# Nanobody variants against ethanolamine-phosphate cytidylyltransferase

Target, ethanolamine-phosphate cytidylyltransferase: MKTGITFSPFNHLHAGYVKMLEEAKKQCDYLIVGLQTNPHTDQNYKGLASQSLVERYIQLKACKYVDEIVPYITEQDLEDIMRSYQIDVRIIGEEYKGKDFTAKGYCLEKGIDIYYNKTKYTTKN

Starting nanobody binder, numbered sequentially rather than by an antibody scheme: QLQLVESGGGLVQAGGSMRLSCAASRNSYNFYVGWHRQAPGKQRELVAKIQGTSTDYADSVKGRFTISRDNTKNTVYLQMNSLKVEDTAVYYCAAGFLGFIWEYWGQGTQVTVSS

Here is the predicted structure of the unmutated complex.
């Protein structure tokens, strides 16, 4: 069984996010979503405020591609999850290809596959 | 999937103390972890919960029970002091993403307080 993981605040779960999660699920048998509970880097898009944690959680839980949701707040929490869970593939947006990102070194060290998710998303569309 | 195992229950005399342990199979720091209890013929009730460093207690146990954690062992504790006969129940450890919806449950441990 191949376990994949992706991390995001998932603010305003629109069709673009759902398509991104569909692509992520194709890379694994079991998809874990790390949901950022306090997205201190979240920005207003066209004046929209962040959704409440309850709203974001309920929306993700209803998505058929998501098998498990785990909370995280900080980049250190993200690292701790990567080290304590048995992960086979890390899914991250393709904008990070050729760049550093949290726990990239750990993935390379442990042979965790990194899949660069091609589906783009935006709260503007 | 997150799994929870309780330990530490048993028989204790009224006025005594007991510590329950809830060992998690994975890092549970950012989940809410709560101790619930169910006495015979009663509904299950939350007695204490912890998320990160934040704690909360039911009024019936405030000042007598303390919830704490050891993150190096992925373990949450319930220290129960000044135990009363009415504290007799099966105690369950549970974890949830939201502090009022509990998705993962242990099998429970019996606490019996005798007079």
């Amino acid at each position: 069984m191949k376990t994949g993981i992706t991390f995001s605040p998932f603010n305003h779960l629109h069709a673009g996010y759902v398509k991104m999660l569909e692509e992520a699920k194709k890379q694994c048998d079991y998809l874990i979503v790390g949901l950022q509970t306090n997205p201190h880097t979240d920005q207003n898009y066209k004046g929209l405020a962040s959704q409440s944690l309850v709203e974001r959680y309920i929306q993700l839980k209803a998505c058929k591609y998501v098998d498990e949701i785990v909370p995280y707040i900080t980049e250190q929490d993200l690292e701790d999850i990567m080290r304590s869970y048995q992960i086979d593939v890390r899914i991250i947006g393709e904008e990070y290809k050729g760049k550093d990102f949290t726990a990239k070194g750990y993935c390379l060290e442990k042979g965790i596959d990194i899949y660069y998710n091609k589906t783009k998303y935006t709260t503007k569309n | 999937q997150l799994q929870l195992v309780e330990s530490g229950g048993g028989l204790v005399q009224a006025g005594g103390s007991m510590r329950l342990s809830c060992a998690a199979s994975r890092n549970s720091y950012n989940f809410y972890v709560g101790w619930h209890r169910q006495a015979p013929g009663k509904q299950r009730e939350l007695v204490a919960k912890i998320q990160g460093t934040s704690t909360d207690y039911a009024d019936s146990v405030k000042g007598r029970f303390t919830i704490s954690r050891d993150n190096t062992k992925n373990t949450v504790y319930l220290q129960m002091n000044s135990l009363k006969v009415e504290d007799t129940a099966v105690y369950y450890c549970a974890a949830g993403f939201l502090g009022f919806i509990w998705e993962y449950w242990g099998q429970g441990t019996q606490v019996t307080v005798s007079s």

Every structure and binding effect described here is a computer prediction, and none has been measured.

1. How do F31V and E103Y together change affinity for the target? Prediction: They probably lower it sharply. In the starting binder, F31 in CDR1 rests against target V70 and P71, while E103 in CDR3 hydrogen-bonds to target Y57 and forms a salt bridge with target K61. The variant cannot be placed reliably on the target. A smaller hydrophobic surface or the lost charge could be responsible, and the starting design remains the parent sequence.

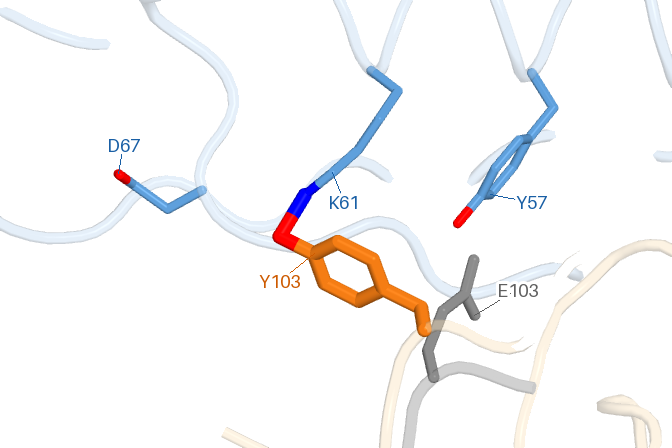
Binder substitution E103Y, with the old side chain in gray, the new one in orange and target Y57, K61 and D67 in blue. Each close-up shows one of several predicted models, with close polar atoms joined by dashes; the text counts only contacts that most of the models share.

2. Gain, loss or no change from F31W? Prediction: Loss. The binder's phenylalanine lies against target V70 and P71, but with tryptophan no dependable binding arrangement emerges. Both are aromatic, which suggests that the size or shape of the ring matters at this patch. The parent sequence keeps F31.

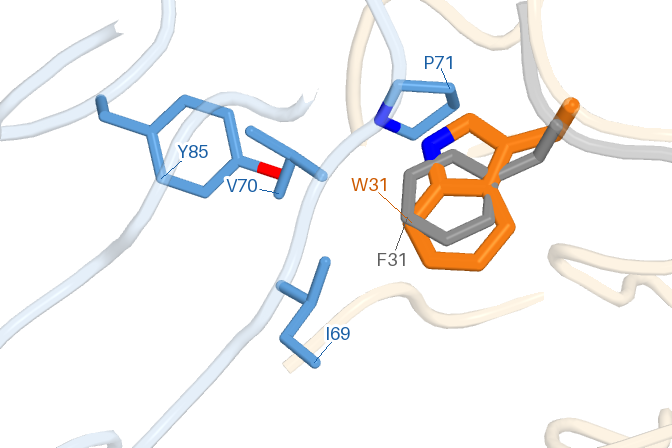
Binder substitution F31W beside target I69, V70, P71 and Y85.

3. With R26V, would the binder hold the target more firmly? Prediction: Yes, more firmly. Binder R26 in CDR1 forms a salt bridge with target E68 and touches target Y85. Valine gives up the charge pair but sits against both S84 and Y85 of the target, and the backbone of binder N27 gains a hydrogen bond to that serine. A compact side chain may let the loop settle closer. R26V enters the parent sequence.

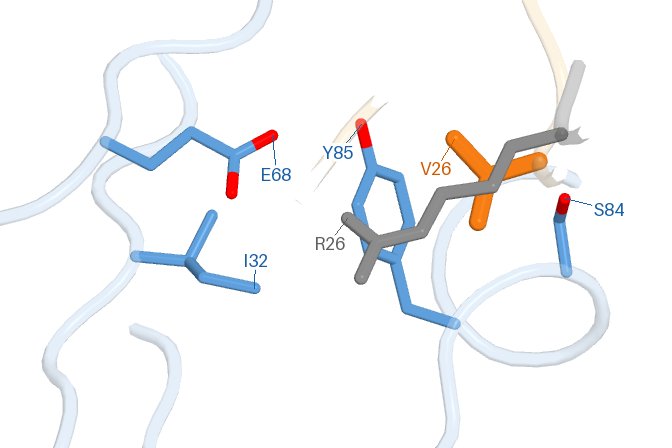
Binder substitution R26V with target I32, E68, S84 and Y85.

4. What do N30M and F31W together do to affinity? Prediction: They probably reduce it greatly. Binder N30 touches target P71 and hydrogen-bonds to target D77, a bond that the methionine side chain cannot donate. The variant has no well-defined position on the target. Since F31W alone gives a milder predicted loss, replacing the asparagine seems to add a penalty. Neither substitution is kept.

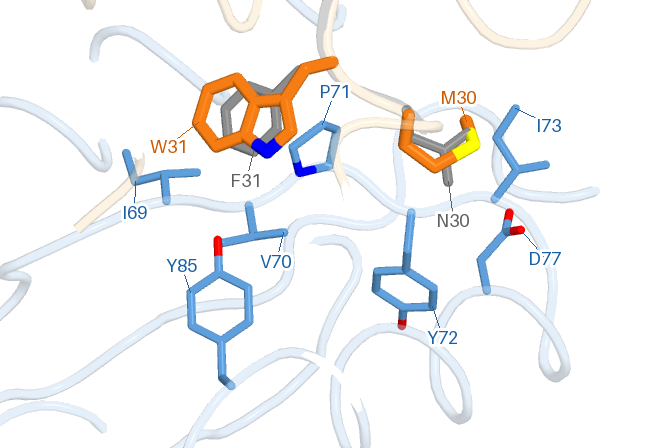
Binder substitutions N30M and F31W with target I69, V70, P71, Y72, I73, D77 and Y85.

5. Does F31I bring a gain, a loss or no change? Prediction: A large loss. Isoleucine is hydrophobic, yet putting it in place of the binder's ring at target V70 and P71 leaves the complex uncertain. A branched aliphatic chain probably cannot reproduce the flat face that phenylalanine presents to proline. F31 stays.

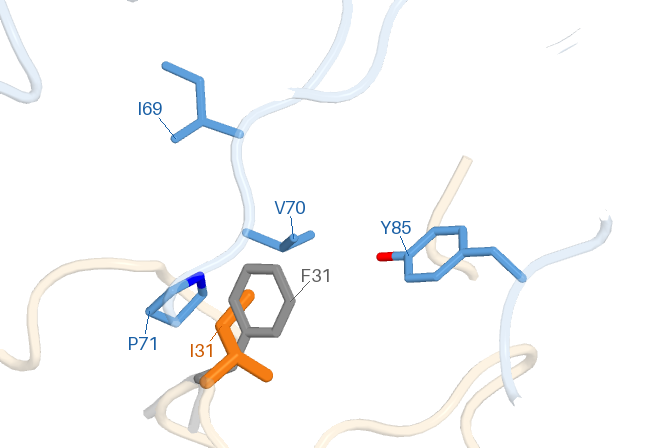
Binder substitution F31I near target I69, V70, P71 and Y85.

6. Would a binder carrying Y29R grip the target more firmly? Prediction: No, about as firmly as before. Binder Y29 only grazes target D77, whereas arginine forms salt bridges with target D77 and D80. The new contacts do not explain the unchanged outcome, although exposed charge pairs often return little more than the cost of shedding water. The parent sequence retains Y29.

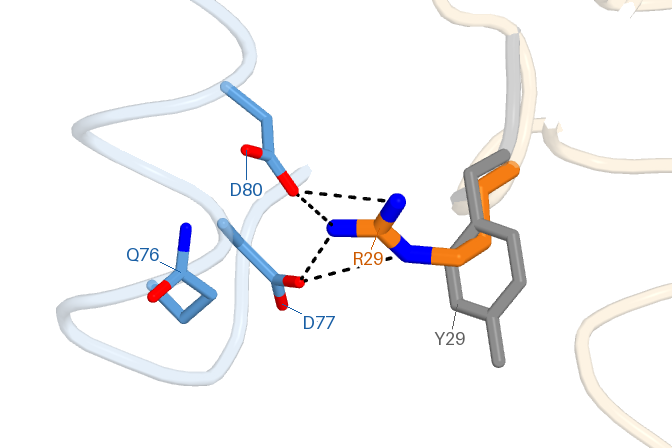
Binder substitution Y29R with target Q76, D77 and D80.

7. How does affinity respond to V26A combined with Y104R? Prediction: It probably rises. Alanine at binder position 26 still reaches target S84 and Y85. Binder Y104 in CDR3 just brushes target E68, and the arginine replacing it finds no lasting partner on the target. Elsewhere, the backbones of binder Q1 and L2 gain hydrogen bonds to target E68, and binder E103 settles against target Y57. The benefit may come from this closer seating, but neither substitution can be credited alone. Both are carried forward.

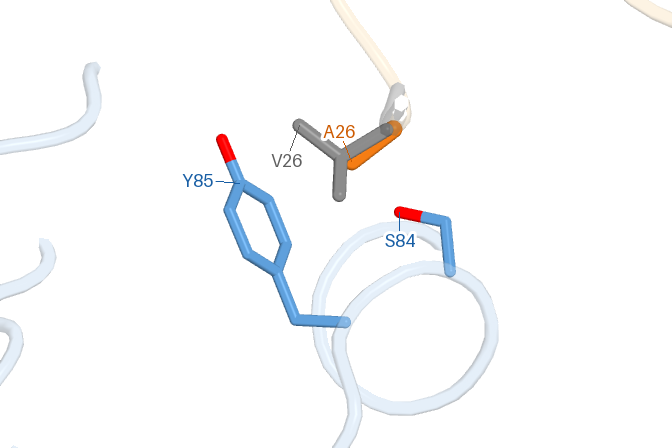
Binder substitution V26A beside target S84 and Y85.

8. Gain, loss or no change from A26M? Prediction: A large loss. Methionine touches target S84 and Y85 just as alanine does, but the backbone hydrogen bonds from binder Q1 and L2 to target E68 disappear, as does the one from binder N27 to target S84. The longer side chain plausibly props the nearby backbone away from the target. A26 stays in the parent sequence.

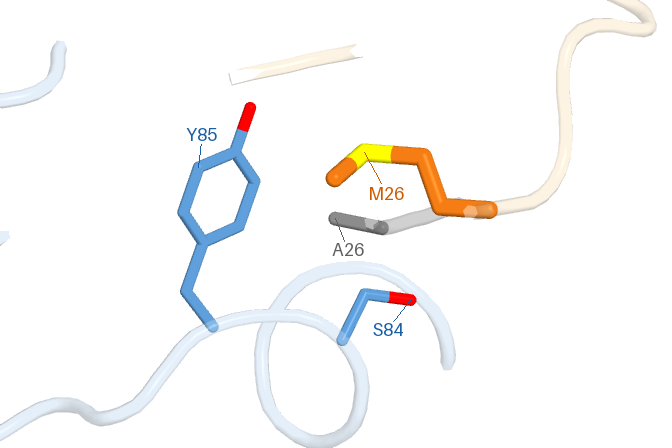
Binder substitution A26M beside target S84 and Y85.

9. Given A26L and N27T, would the binder hold on more tightly? Prediction: No, much less tightly. Leucine keeps the contact with target Y85 but loses target S84, while threonine preserves the backbone hydrogen bond to that serine and also leans on it. Binder Q1 gains a hydrogen bond to target Y30, yet binder Q1 and L2 lose their backbone bonds to target E68, and binder E103 no longer presses against target Y57. The resemblance to A26M points to bulk at position 26, though threonine may contribute. Both are dropped.

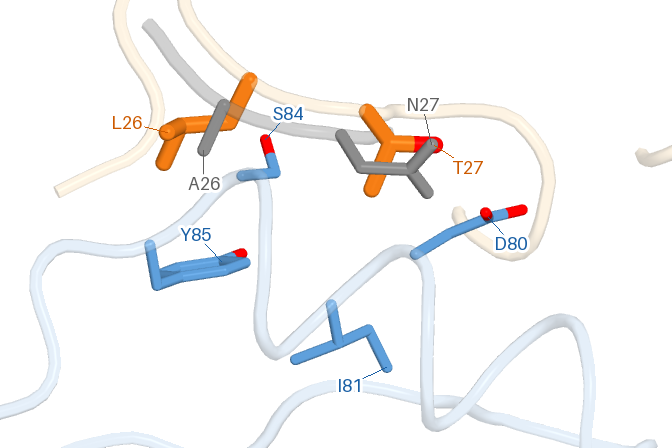
Binder substitutions A26L and N27T with target D80, I81, S84 and Y85.

10. How do N30Y and F97L change affinity for the target? Prediction: They probably lower it substantially. In the parent sequence, N30 lies against target P71 and Y72 and hydrogen-bonds to target D77. Binder F97 in CDR3 occupies a largely hydrophobic site formed by target L35, T37, L53, Y57, I69, V70 and P71. No trustworthy complex emerges for the variant. Tyrosine may crowd its site or leucine may fit poorly, and the two effects cannot be separated. The parent sequence is unchanged.

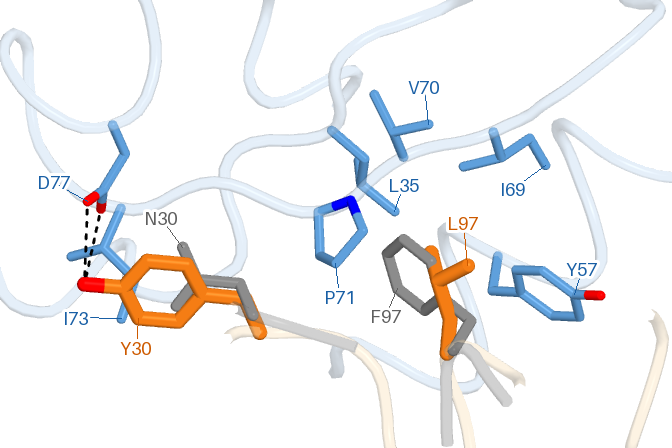
Binder substitutions N30Y and F97L with target L35, Y57, I69, V70, P71, I73 and D77.

11. Is N30Q with E103D a gain, a loss or neither? Prediction: A loss. Glutamine keeps the hydrogen bond to target D77 and extends the packing from target P71 and Y72 to I73 and D77. Aspartate keeps the hydrogen bond to target Y57 and the salt bridge with target K61, but no longer lies against the tyrosine. With the polar links intact, side-chain length at one or both positions is a likely cause. Neither substitution is retained.

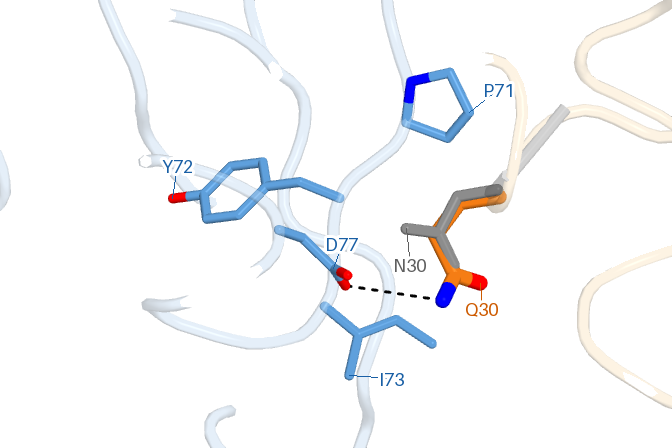
Binder substitution N30Q with target P71, Y72, I73 and D77.

12. Would N30L and F31L give the binder a firmer hold? Prediction: No, a far weaker one. Binder L30 has no stable target contact, so the bond to target D77 is gone, and binder L31 meets target P71, Y72 and I73 instead of V70 and P71. The binder shifts, with its N27 making new contacts along target S84, Y85 and Q86. Meanwhile, binder Q1 and L2 release target E68, and binder A26 leaves target S84. This suggests that N30 and F31 together help position the binder, and both are preserved.

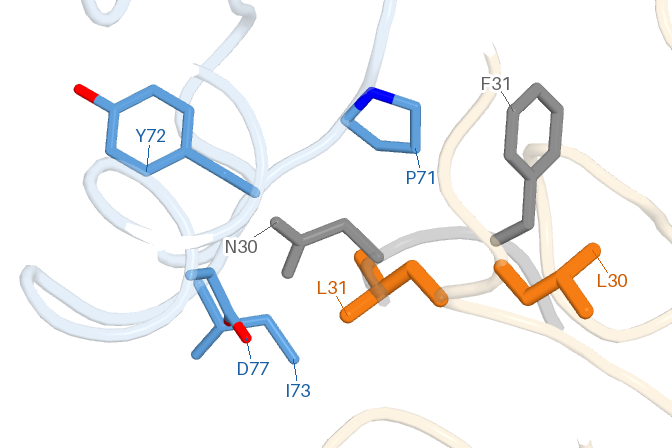
Binder substitutions N30L and F31L with target P71, Y72, I73 and D77, the earlier binder superimposed on the new pose.

13. What happens to affinity with N27Y and F97V? Prediction: It probably increases. Binder N27 offers only a backbone hydrogen bond to target S84. Tyrosine keeps that bond, adds one to target D77, and lies along target helix residues D77, D80 and I81. Valine at binder position 97 retains target Y57, I69 and P71 but gives up L35, T37, L53 and V70. The tyrosine's new contacts may outweigh the reduced packing, although neither substitution is tested alone. Both join the parent sequence.

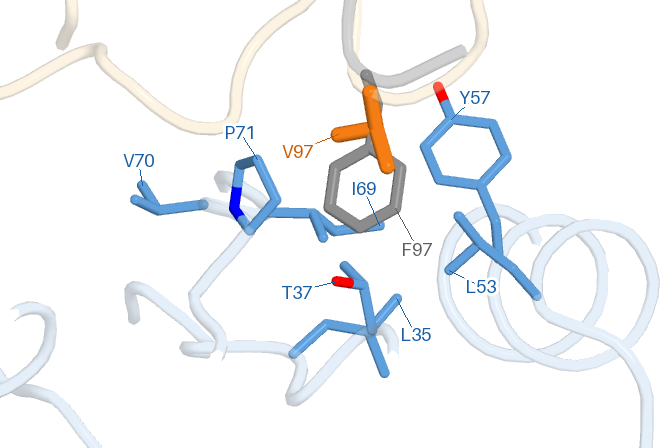
Binder substitution F97V with target L35, T37, L53, Y57, I69, V70 and P71.

14. Gain, loss or no change from F100Y? Prediction: A large loss. Binder F100 in CDR3 makes only glancing contact with target V54, yet adding a hydroxyl leaves the binder without a reliable placement. So slight a contact does not explain so large an effect. F100 is kept.

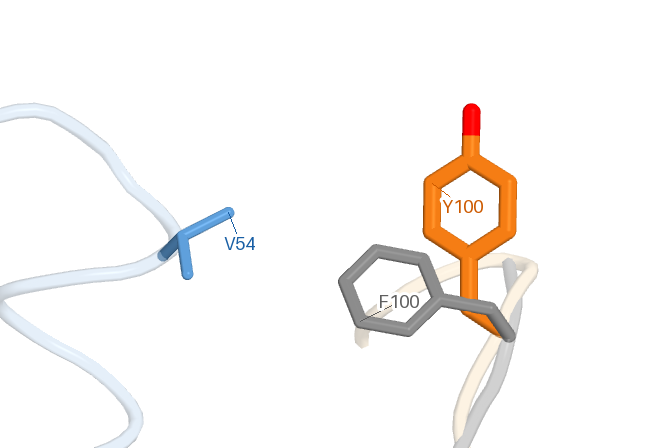
Binder substitution F100Y near target V54, with the variant overlaid on the pose of the parent sequence.

15. With E103W, would the binder cling to the target more firmly? Prediction: No, far less firmly. Binder E103 hydrogen-bonds to target Y57 and rests against it, although its earlier salt bridge with target K61 is absent in this parent sequence. With tryptophan, the binding geometry becomes uncertain. The bulky ring probably cannot fit here or replace glutamate as a hydrogen-bond acceptor. E103 stays.

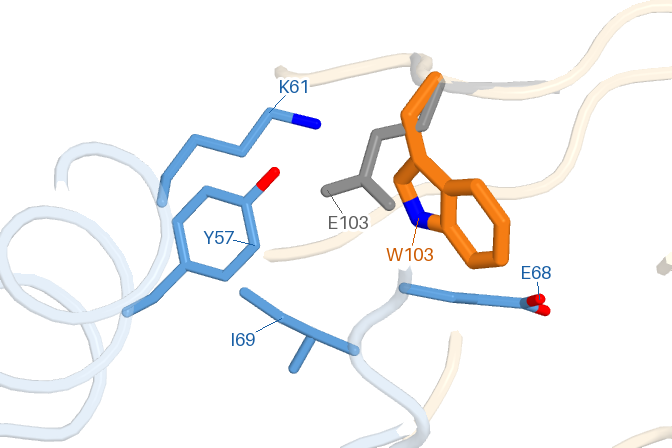
Binder substitution E103W with target Y57, K61, E68 and I69, the variant overlaid on the pose of the parent sequence.

16. How do Y27N and F31Y together alter affinity? Prediction: They probably lower it. Asparagine at binder position 27 keeps the backbone bond to target S84 but loses the contacts with target D77, D80 and I81. Binder Y31 still covers target V70 and P71 and adds a hydrogen bond to the backbone of target I69. The result fits a useful role for binder Y27, though a cost from the new hydroxyl at position 31 cannot be excluded. Neither substitution is adopted.

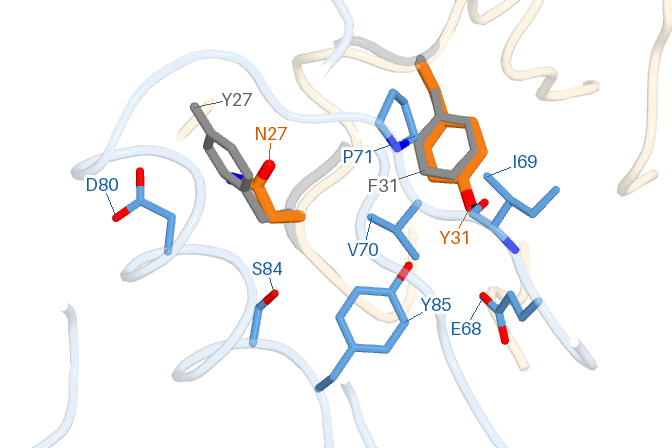
Binder substitutions Y27N and F31Y with target E68, I69, V70, P71, D80, S84 and Y85.

The best design overall is variant 13, which differs from the start by R26A, N27Y, F97V and Y104R. It is predicted to bind far better than the starting nanobody, and its interface is modelled with confidence.

Final sequence: QLQLVESGGGLVQAGGSMRLSCAASAYSYNFYVGWHRQAPGKQRELVAKIQGTSTDYADSVKGRFTISRDNTKNTVYLQMNSLKVEDTAVYYCAAGVLGFIWERWGQGTQVTVSS

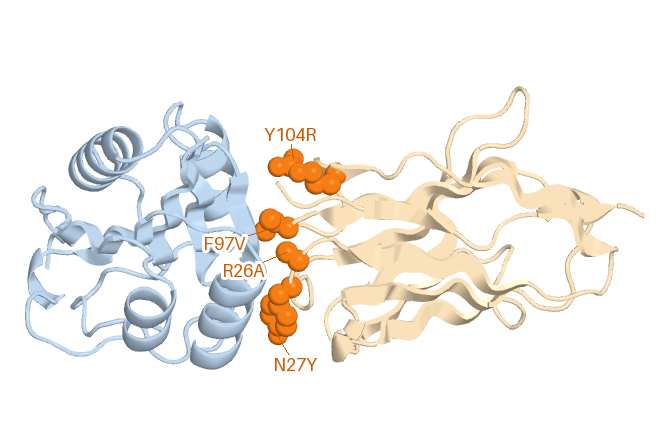
The whole final complex, with the target in pale blue, the binder in pale orange and the side chains that differ from the start as orange spheres.

Against this target, the predictions favor a binder whose CDR1 fits closely. Position 26 does best with a small side chain such as alanine against target S84 and Y85, which appears to let the backbones of binder Q1 and L2 reach target E68. Tyrosine at binder position 27 supplies packing along the target helix and a hydrogen bond to target D77. Asparagine at position 30 bonds to the same aspartate, and phenylalanine at position 31 covers target V70 and P71.

In CDR3, the predictions favor hydrophobic side chains around target Y57: binder V97 also meets target I69 and P71, and binder L98, which is never varied, also meets target L53 and V54. Glutamate is preferred at binder position 103, where it both bonds to and lies against target Y57.

The binder changes to avoid, by these predictions, are long or bulky side chains at position 26, tryptophan or aliphatic residues at 31, tyrosine at 100 and large aromatics at 103. Replacing N30 is also disfavored, though it is only tested alongside other substitutions. Extra salt bridges from position 29 bring no expected gain, so close fit appears to matter more here than added charge pairs.